# A helical minibinder against an Actinomycetes glutaredoxin family protein

The starting design is a 94-residue minibinder that lays its first two helices against a glutaredoxin family protein from Actinomycetes.

Target sequence: MTTPRITLIGKPDCHLCDQARAVIERVCADTGESFTERNILEEPELLATYAEQIPVTLVDGKQHDYWRVDEQRLRKALARRGIFGKR

Starting design: SPNVSREDIDILIYMAEMLLIILEMGIKDRKLIERVAKRFYEPQKSSGAHKDRKFAKYVRELKKIVENDGLSDEEFFSKIREVVKKIHKILLAQ

The two are predicted to dock like this:
């Protein structure tokens, strides 16, 4: 079972989140990686942690970017070996 | 032109909307609101540019509200809501 390496922390009706998702989807299509999404409006601890930074992108559980996602930086981060088994 | 890009404006719109959402949800967490509000005026997270004189005025008002330890919680939340609505309206007009 493969855990998605990318997590997008966002909310509904969020233009910045839509832009970040488009970059993440393109990178995932090219690399074979996958991502999951979490909604700060449904999870109070996420809201308390990330309210001023949405959208937040995590790679392998670590904060990679906030507000924007740079495609090349994301590809570089994914090229590194993942802690949970994938290279 | 001032040091304000479209991307910086979109981030500021997000900040204003997040504050209004927190208040609409009834979240009475004064420290959370202060943390988000500080993004409008702290140098390391500010765009560094305020071309609109009304925007700059309301950001100064926001800062005064955040720094006023003498406000009750009810006064604090009410004043934040009102000034953030004005900031939001100005940002949307950009």
């Amino acid at each position: 079972m493969t855990t998605p390496r990318i997590t997008l922390i966002g909310k509904p009706d969020c233009h910045l989140c839509d832009q970040a998702r488009a970059v993440i989807e393109r990178v995932c299509a090219d690399t074979g990686e996958s991502f999951t999404e979490r909604n700060i409006l449904e999870e109070p601890e996420l809201l308390a942690t990330y309210a001023e930074q949405i959208p937040v992108t995590l790679v392998d559980g670590k904060q990679h970017d906030y507000w924007r996602v740079d495609e090349q930086r994301l590809r570089k981060a994914l090229a590194r070996r993942g802690i949970f088994g994938k290279r | 032109s001032p040091n304000v890009s479209r991307e910086d404006i979109d981030i500021l719109i997000y900040m204003a909307e997040m504050l209004l959402i927190i208040l609409e949800m009834g979240i009475k967490d004064r420290k959370l609101i202060e943390r988000v509000a500080k993004r409008f005026y702290e140098p390391q997270k500010s765009s560094g540019a305020h071309k609109d004189r009304k925007f700059a005025k309301y950001v100064r008002e926001l800062k005064k509200i955040v720094e006023n330890d003498g406000l009750s919680d009810e006064e604090f939340f009410s004043k934040i809501r009102e000034v953030v609505k004005k900031i939001h309206k100005i940002l949307l007009a950009q």

On binder helix 1, I11 and M15 rest against target W67, while Y14, M18 and I21 gather around target K11. On helix 2, R35, V36 and R39 meet target E52, both arginines forming salt bridges.

All structures here, and all gains or losses of binding, are computed rather than measured. Each step edits the current lead, the best design so far, and is judged against it.

## Around target E52

In step 1, what M15->L/E17->D/R39->A does to predicted binding is improve it greatly. Binder L15 keeps target E52 but releases W67, and binder A39 still touches E52 without the former salt bridge. Where E17 had no stable partner, the shorter D17 pairs with target K11. The edits cannot be credited separately, and all three pass into the current lead.

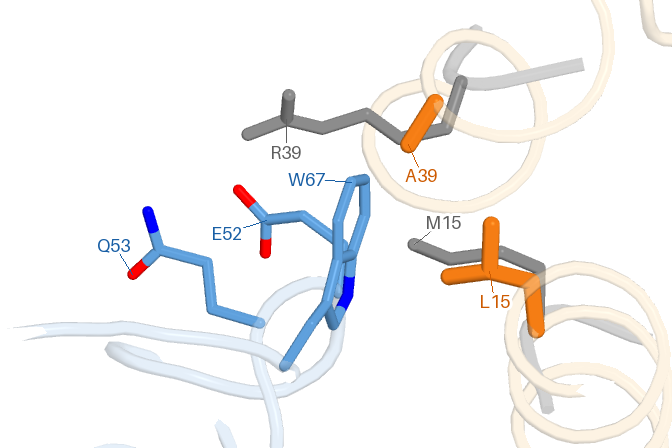
M15->L/R39->A beside target E52, Q53 and W67, with old side chains gray, new ones orange and target residues blue. Each close-up shows one of several predicted models, with close polar atoms joined by dashes; the text goes by what most predictions agree on, which may be fewer bonds.

In step 2, D17->V/I21->V/R35->A makes for a far worse predicted binder, and is dropped. The variant cannot be placed reliably on the target. It removes the charges that paired with target K11 and E52, a plausible cause, though neither loss is isolated.

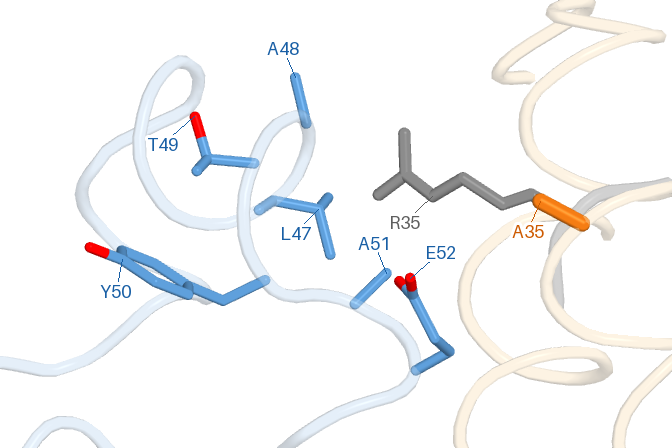
R35->A near target A48 and E52, with the variant laid onto the earlier design's pose.

By the calculations, M25->V/R35->Y in step 3 appears to compromise binding severely. Again no dependable pose emerges. In the current lead, which stands, M25 lies against target L47, while R35 hydrogen-bonds to the backbone of target A48 and pairs with E52. Valine may lack the reach, and tyrosine the charge, to replace them.

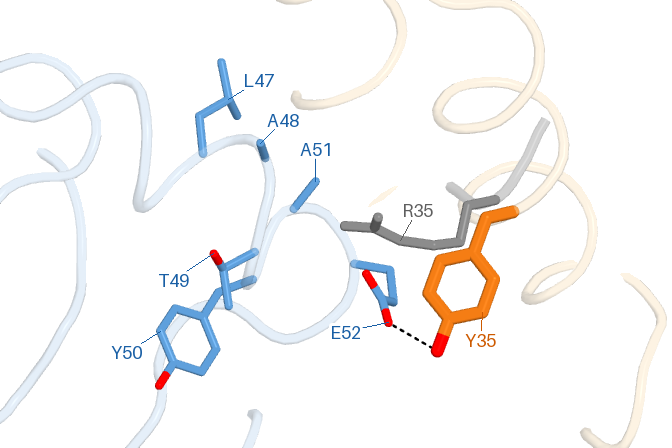
R35->Y alongside target residues L47 through E52.

In step 4, E7->R/Y14->S/R35->W pushes predicted binding sharply downward and is discarded. Binder R7 still touches target R68, but like charges replace a salt bridge. S14 hydrogen-bonds to the backbone of target I54 while giving up the tyrosine's broad packing. W35 covers target A48, T49 and E52 without arginine's polar bonds. Lost charge pairing and lost packing may both contribute.

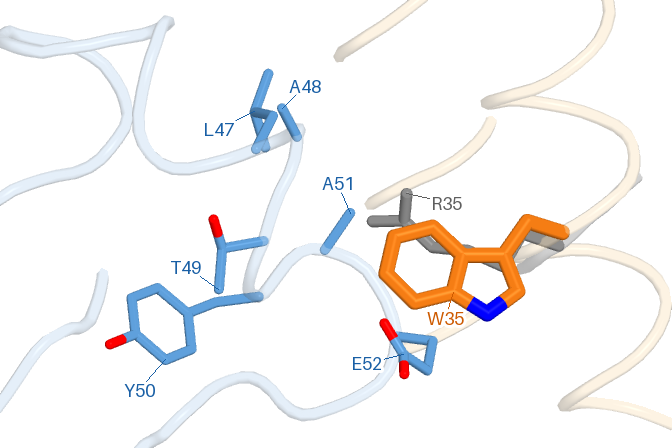
R35->W beside target A48, T49 and E52.

## Along helix 1, from target H15 to L47

With D10->E/L15->M/G70->S in step 5, predicted binding suffers, so the current lead stays. Binder E10 trades contact with target L16 for hydrogen bonds to H15 and Q19. Binder M15 touches target W67 instead of E52, and Y14 loses target K11; S70 has no lasting target contact. The rearrangement around the restored methionine may outweigh the new bonds.

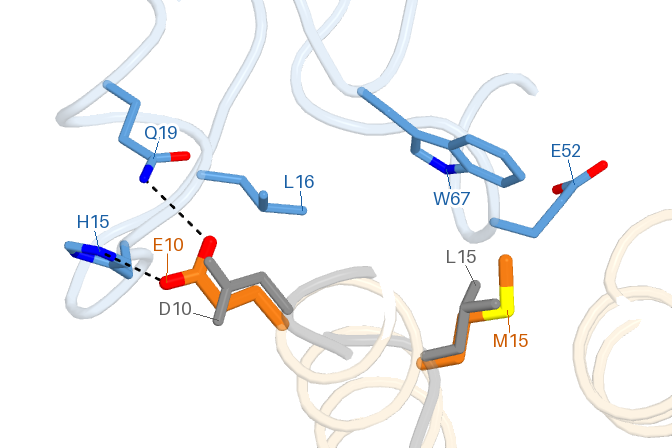
D10->E/L15->M among target H15, L16, Q19, E52 and W67.

Grafting M25->G/I27->L onto the current lead in step 6 loosens its predicted grip, and neither edit is kept. Both positions lose target L47, which I27 only grazed. Binder L32 settles against L47, but the salt bridge from D17 to target K11 disappears. Glycine offers no side chain for packing and may also weaken the helix.

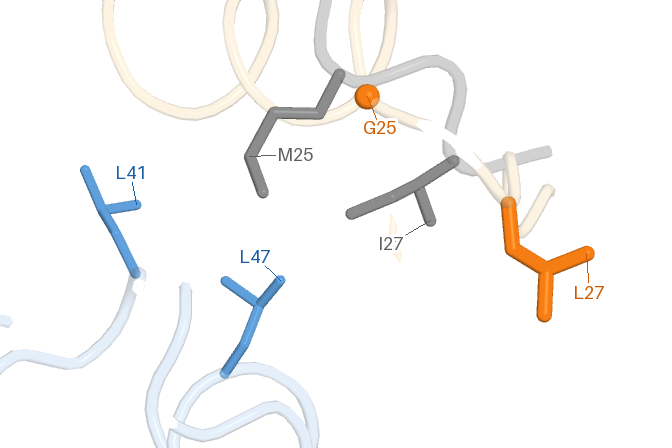
M25->G/I27->L near target L41 and L47.

In step 7, the expected effect of I11->F/M25->Y/L32->H is to reduce binding greatly. The current lead is retained, with I11 against target L16 and W67, M25 against target L47, and L32 brushing the same leucine. The larger rings may not fit, but the variant's placement is too uncertain to show this.

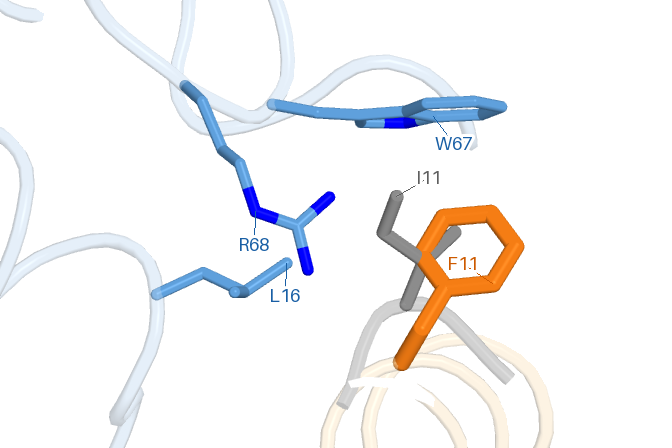
I11->F beside target L16, W67 and R68.

## Target K11 and the loop carrying W67 and R68

In step 8, Y14->E/K45->R makes for a better predicted binder and becomes the current lead. The tyrosine lay across target K11, A51, E52 and I54. Glutamate instead forms a salt bridge with target K11, touches C14 and L16, and hydrogen-bonds to the H15 backbone. A carboxylate plausibly suits this meeting of a lysine and the start of a helix, where backbone NH groups are available. Binder R45 only brings a like charge near target R68, so E14 is the likelier contributor, though it is not tested alone.

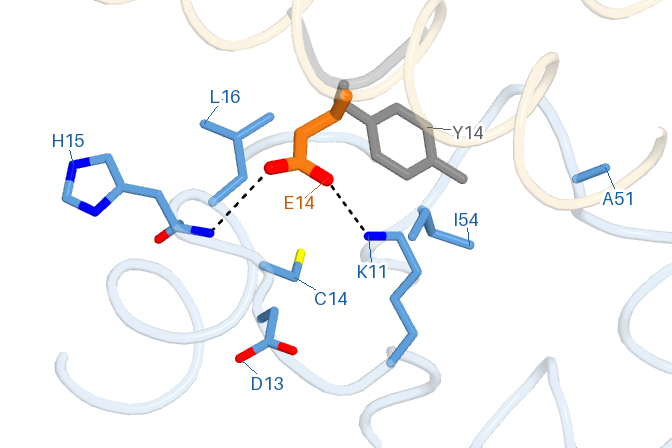
Y14->E among target K11, C14, H15, L16, A51 and I54.

As modelled, E7->K/I11->L/D17->P in step 9 appears to damage binding badly, and is set aside. Binder K7 loses the pairing with target R68, and L11 keeps target W67 but not L16. Neither P17 nor E14 now forms a salt bridge with target K11. Proline within helix 1 may distort it, spreading the damage to neighbouring positions.

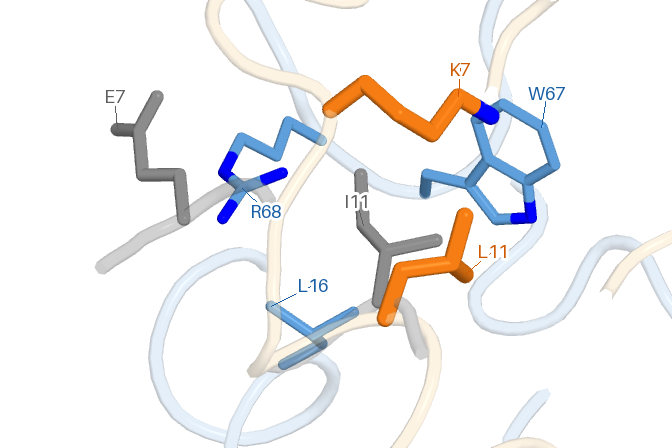
E7->K/I11->L near target L16, W67 and R68.

In step 10, I21->D/D69->P/I80->V moves predicted binding essentially nowhere, and the current lead stays. Binder D21 still touches target L41 and forms a salt bridge with K11, but binder D17 loses its own. One acid seems simply to take over from another. The other edited positions make no stable target contact.

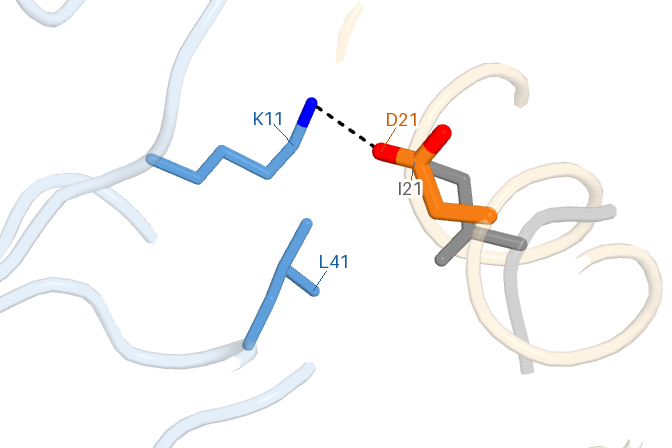
I21->D beside target K11 and L41.

With E14->H/L15->Y/R45->A in step 11, predicted binding suffers heavily, and the edits are dropped. Binder H14 contacts target L16 and I54 but forfeits the K11 salt bridge. Y15 adds target W67 and a hydrogen bond to the E52 backbone, while A45 removes the like charge near target R68. However, binder M18 loses target L47 and V36 loses target E52, suggesting that the rings disturb the surrounding fit.

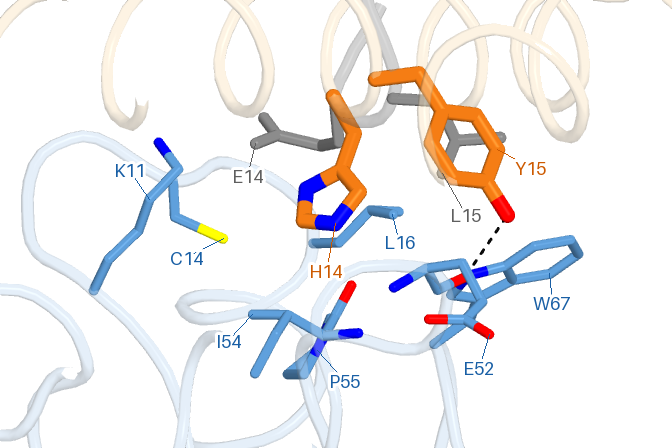
E14->H/L15->Y among target K11, L16, E52, I54 and W67.

Adding I21->V/P43->K/R53->P in step 12 improves the predicted grip, and this variant becomes the current lead. Binder V21 keeps target L41 while releasing K11, and binder M25 now reaches L41 too. K43 lies against target W67, where proline made no stable contact; P53 has no target partner. Replacing proline may steady helix 2 while supplying a long side chain for the indole ring, but the edits' shares are unresolved.

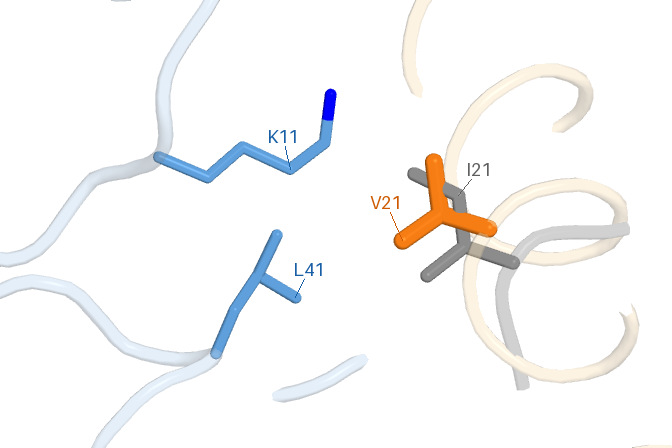
I21->V beside target K11 and L41.

## The polar edges: target H15, Q19, D13 and E52

What D10->W/R35->K does to predicted binding in step 13 is essentially nothing, so it is not adopted. Binder W10 rests on target H15 and L16, which aspartate only skimmed. K35 reproduces arginine's bonds to target A48 and E52, suggesting that either flexible cation serves. Binder E14 exchanges its salt bridge with target K11 for backbone hydrogen bonds to H15 and L16.

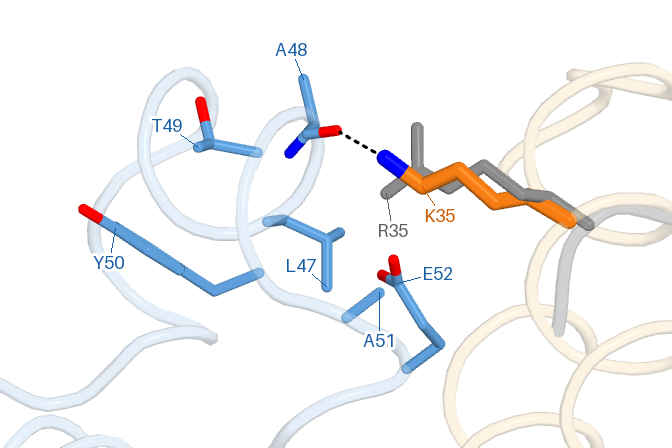
R35->K alongside target residues L47 through E52.

In step 14, D10->E/I13->T/D17->E makes for a binder of about the same predicted strength, and the current lead holds. Binder E10 hydrogen-bonds to target H15 and Q19 and pairs with R68. E17 gives up target K11 and merely brushes D13, while binder position 13 remains without a partner. Gain and loss may cancel, or both may be small.

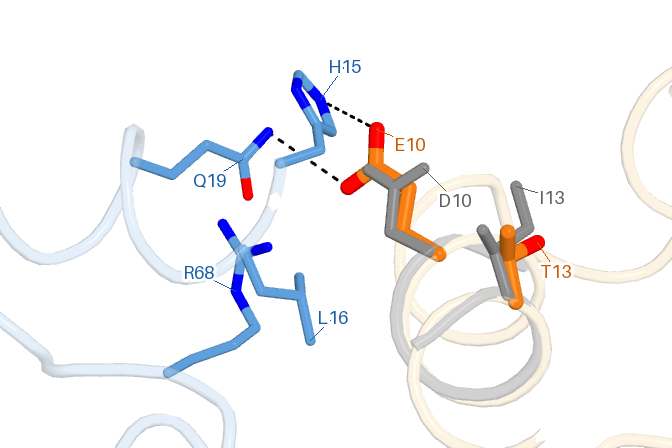
D10->E/I13->T with target H15, L16, Q19 and R68.

By computation, D17->E/K89->E in step 15 appears neutral and is not carried forward. Binder E17 only grazes target K11 and D13, and position 89 has no stable contact either way. The D17 salt bridge thus seems dispensable here, perhaps because binder E14 already engages that lysine.

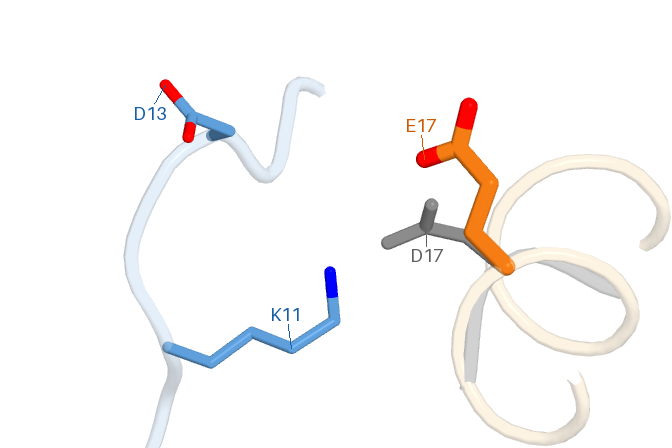
D17->E near target K11 and D13.

In step 16, D10->E/V21->I/Q44->L leaves predicted binding about where it was, and the current lead remains. Binder E10 again bonds to target Q19 and R68. I21 regains target K11 as M25 loses target L41, and L44 finds no partner. The added contacts bring no clear benefit.

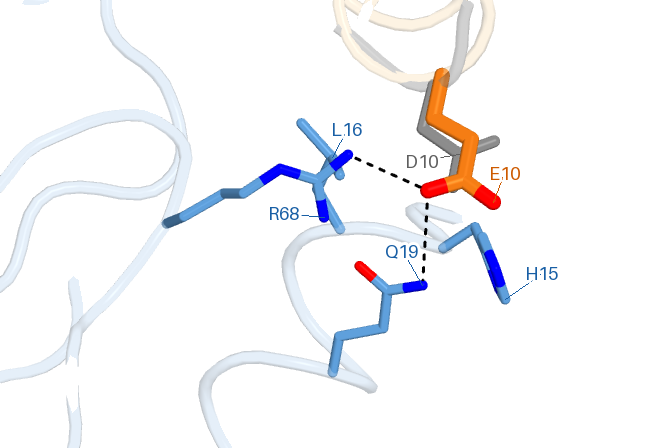
D10->E among target H15, L16, Q19 and R68.

## What the target asks of a binder

The best design overall comes from step 12. It carries Y14->E/M15->L/E17->D/I21->V/R39->A/P43->K/K45->R/R53->P and is predicted to bind far better than the start.

Final design: SPNVSREDIDILIELADMLLVILEMGIKDRKLIERVAKAFYEKQRSSGAHKDPKFAKYVRELKKIVENDGLSDEEFFSKIREVVKKIHKILLAQ

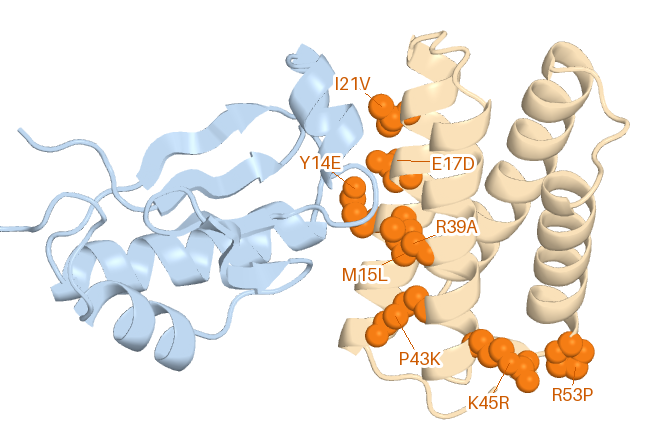
The final complex, with the target pale blue, the binder pale orange and side chains that differ from the start as orange spheres.

The predictions favor matched charges around a nonpolar centre. Target K11 is best met by acidic side chains, with glutamate at binder position 14 and either aspartate or glutamate at 17. Target E52 and the A48 backbone suit arginine or lysine at binder position 35. Binder E7 faces target R68, and both variants that reverse its charge fare poorly.

For packing, the favored arrangement places binder I11 against target L16 and W67, with binder K43 also on that tryptophan. Binder M18, never edited, spans target K11, I40, L47, A51 and I54. Modest nonpolar side chains at binder positions 15, 36 and 39 surround target E52, while V21 and M25 cover target L41 and L32 covers target L47. Binder positions 10 and 21 tolerate varied chemistry.

The predictions disfavor uncharged residues at binder position 35, replacement of M25, proline at 17, serine or histidine at 14, and rings at 11, 15 or 32. Because every step combines edits, these preferences are inferences rather than isolated effects.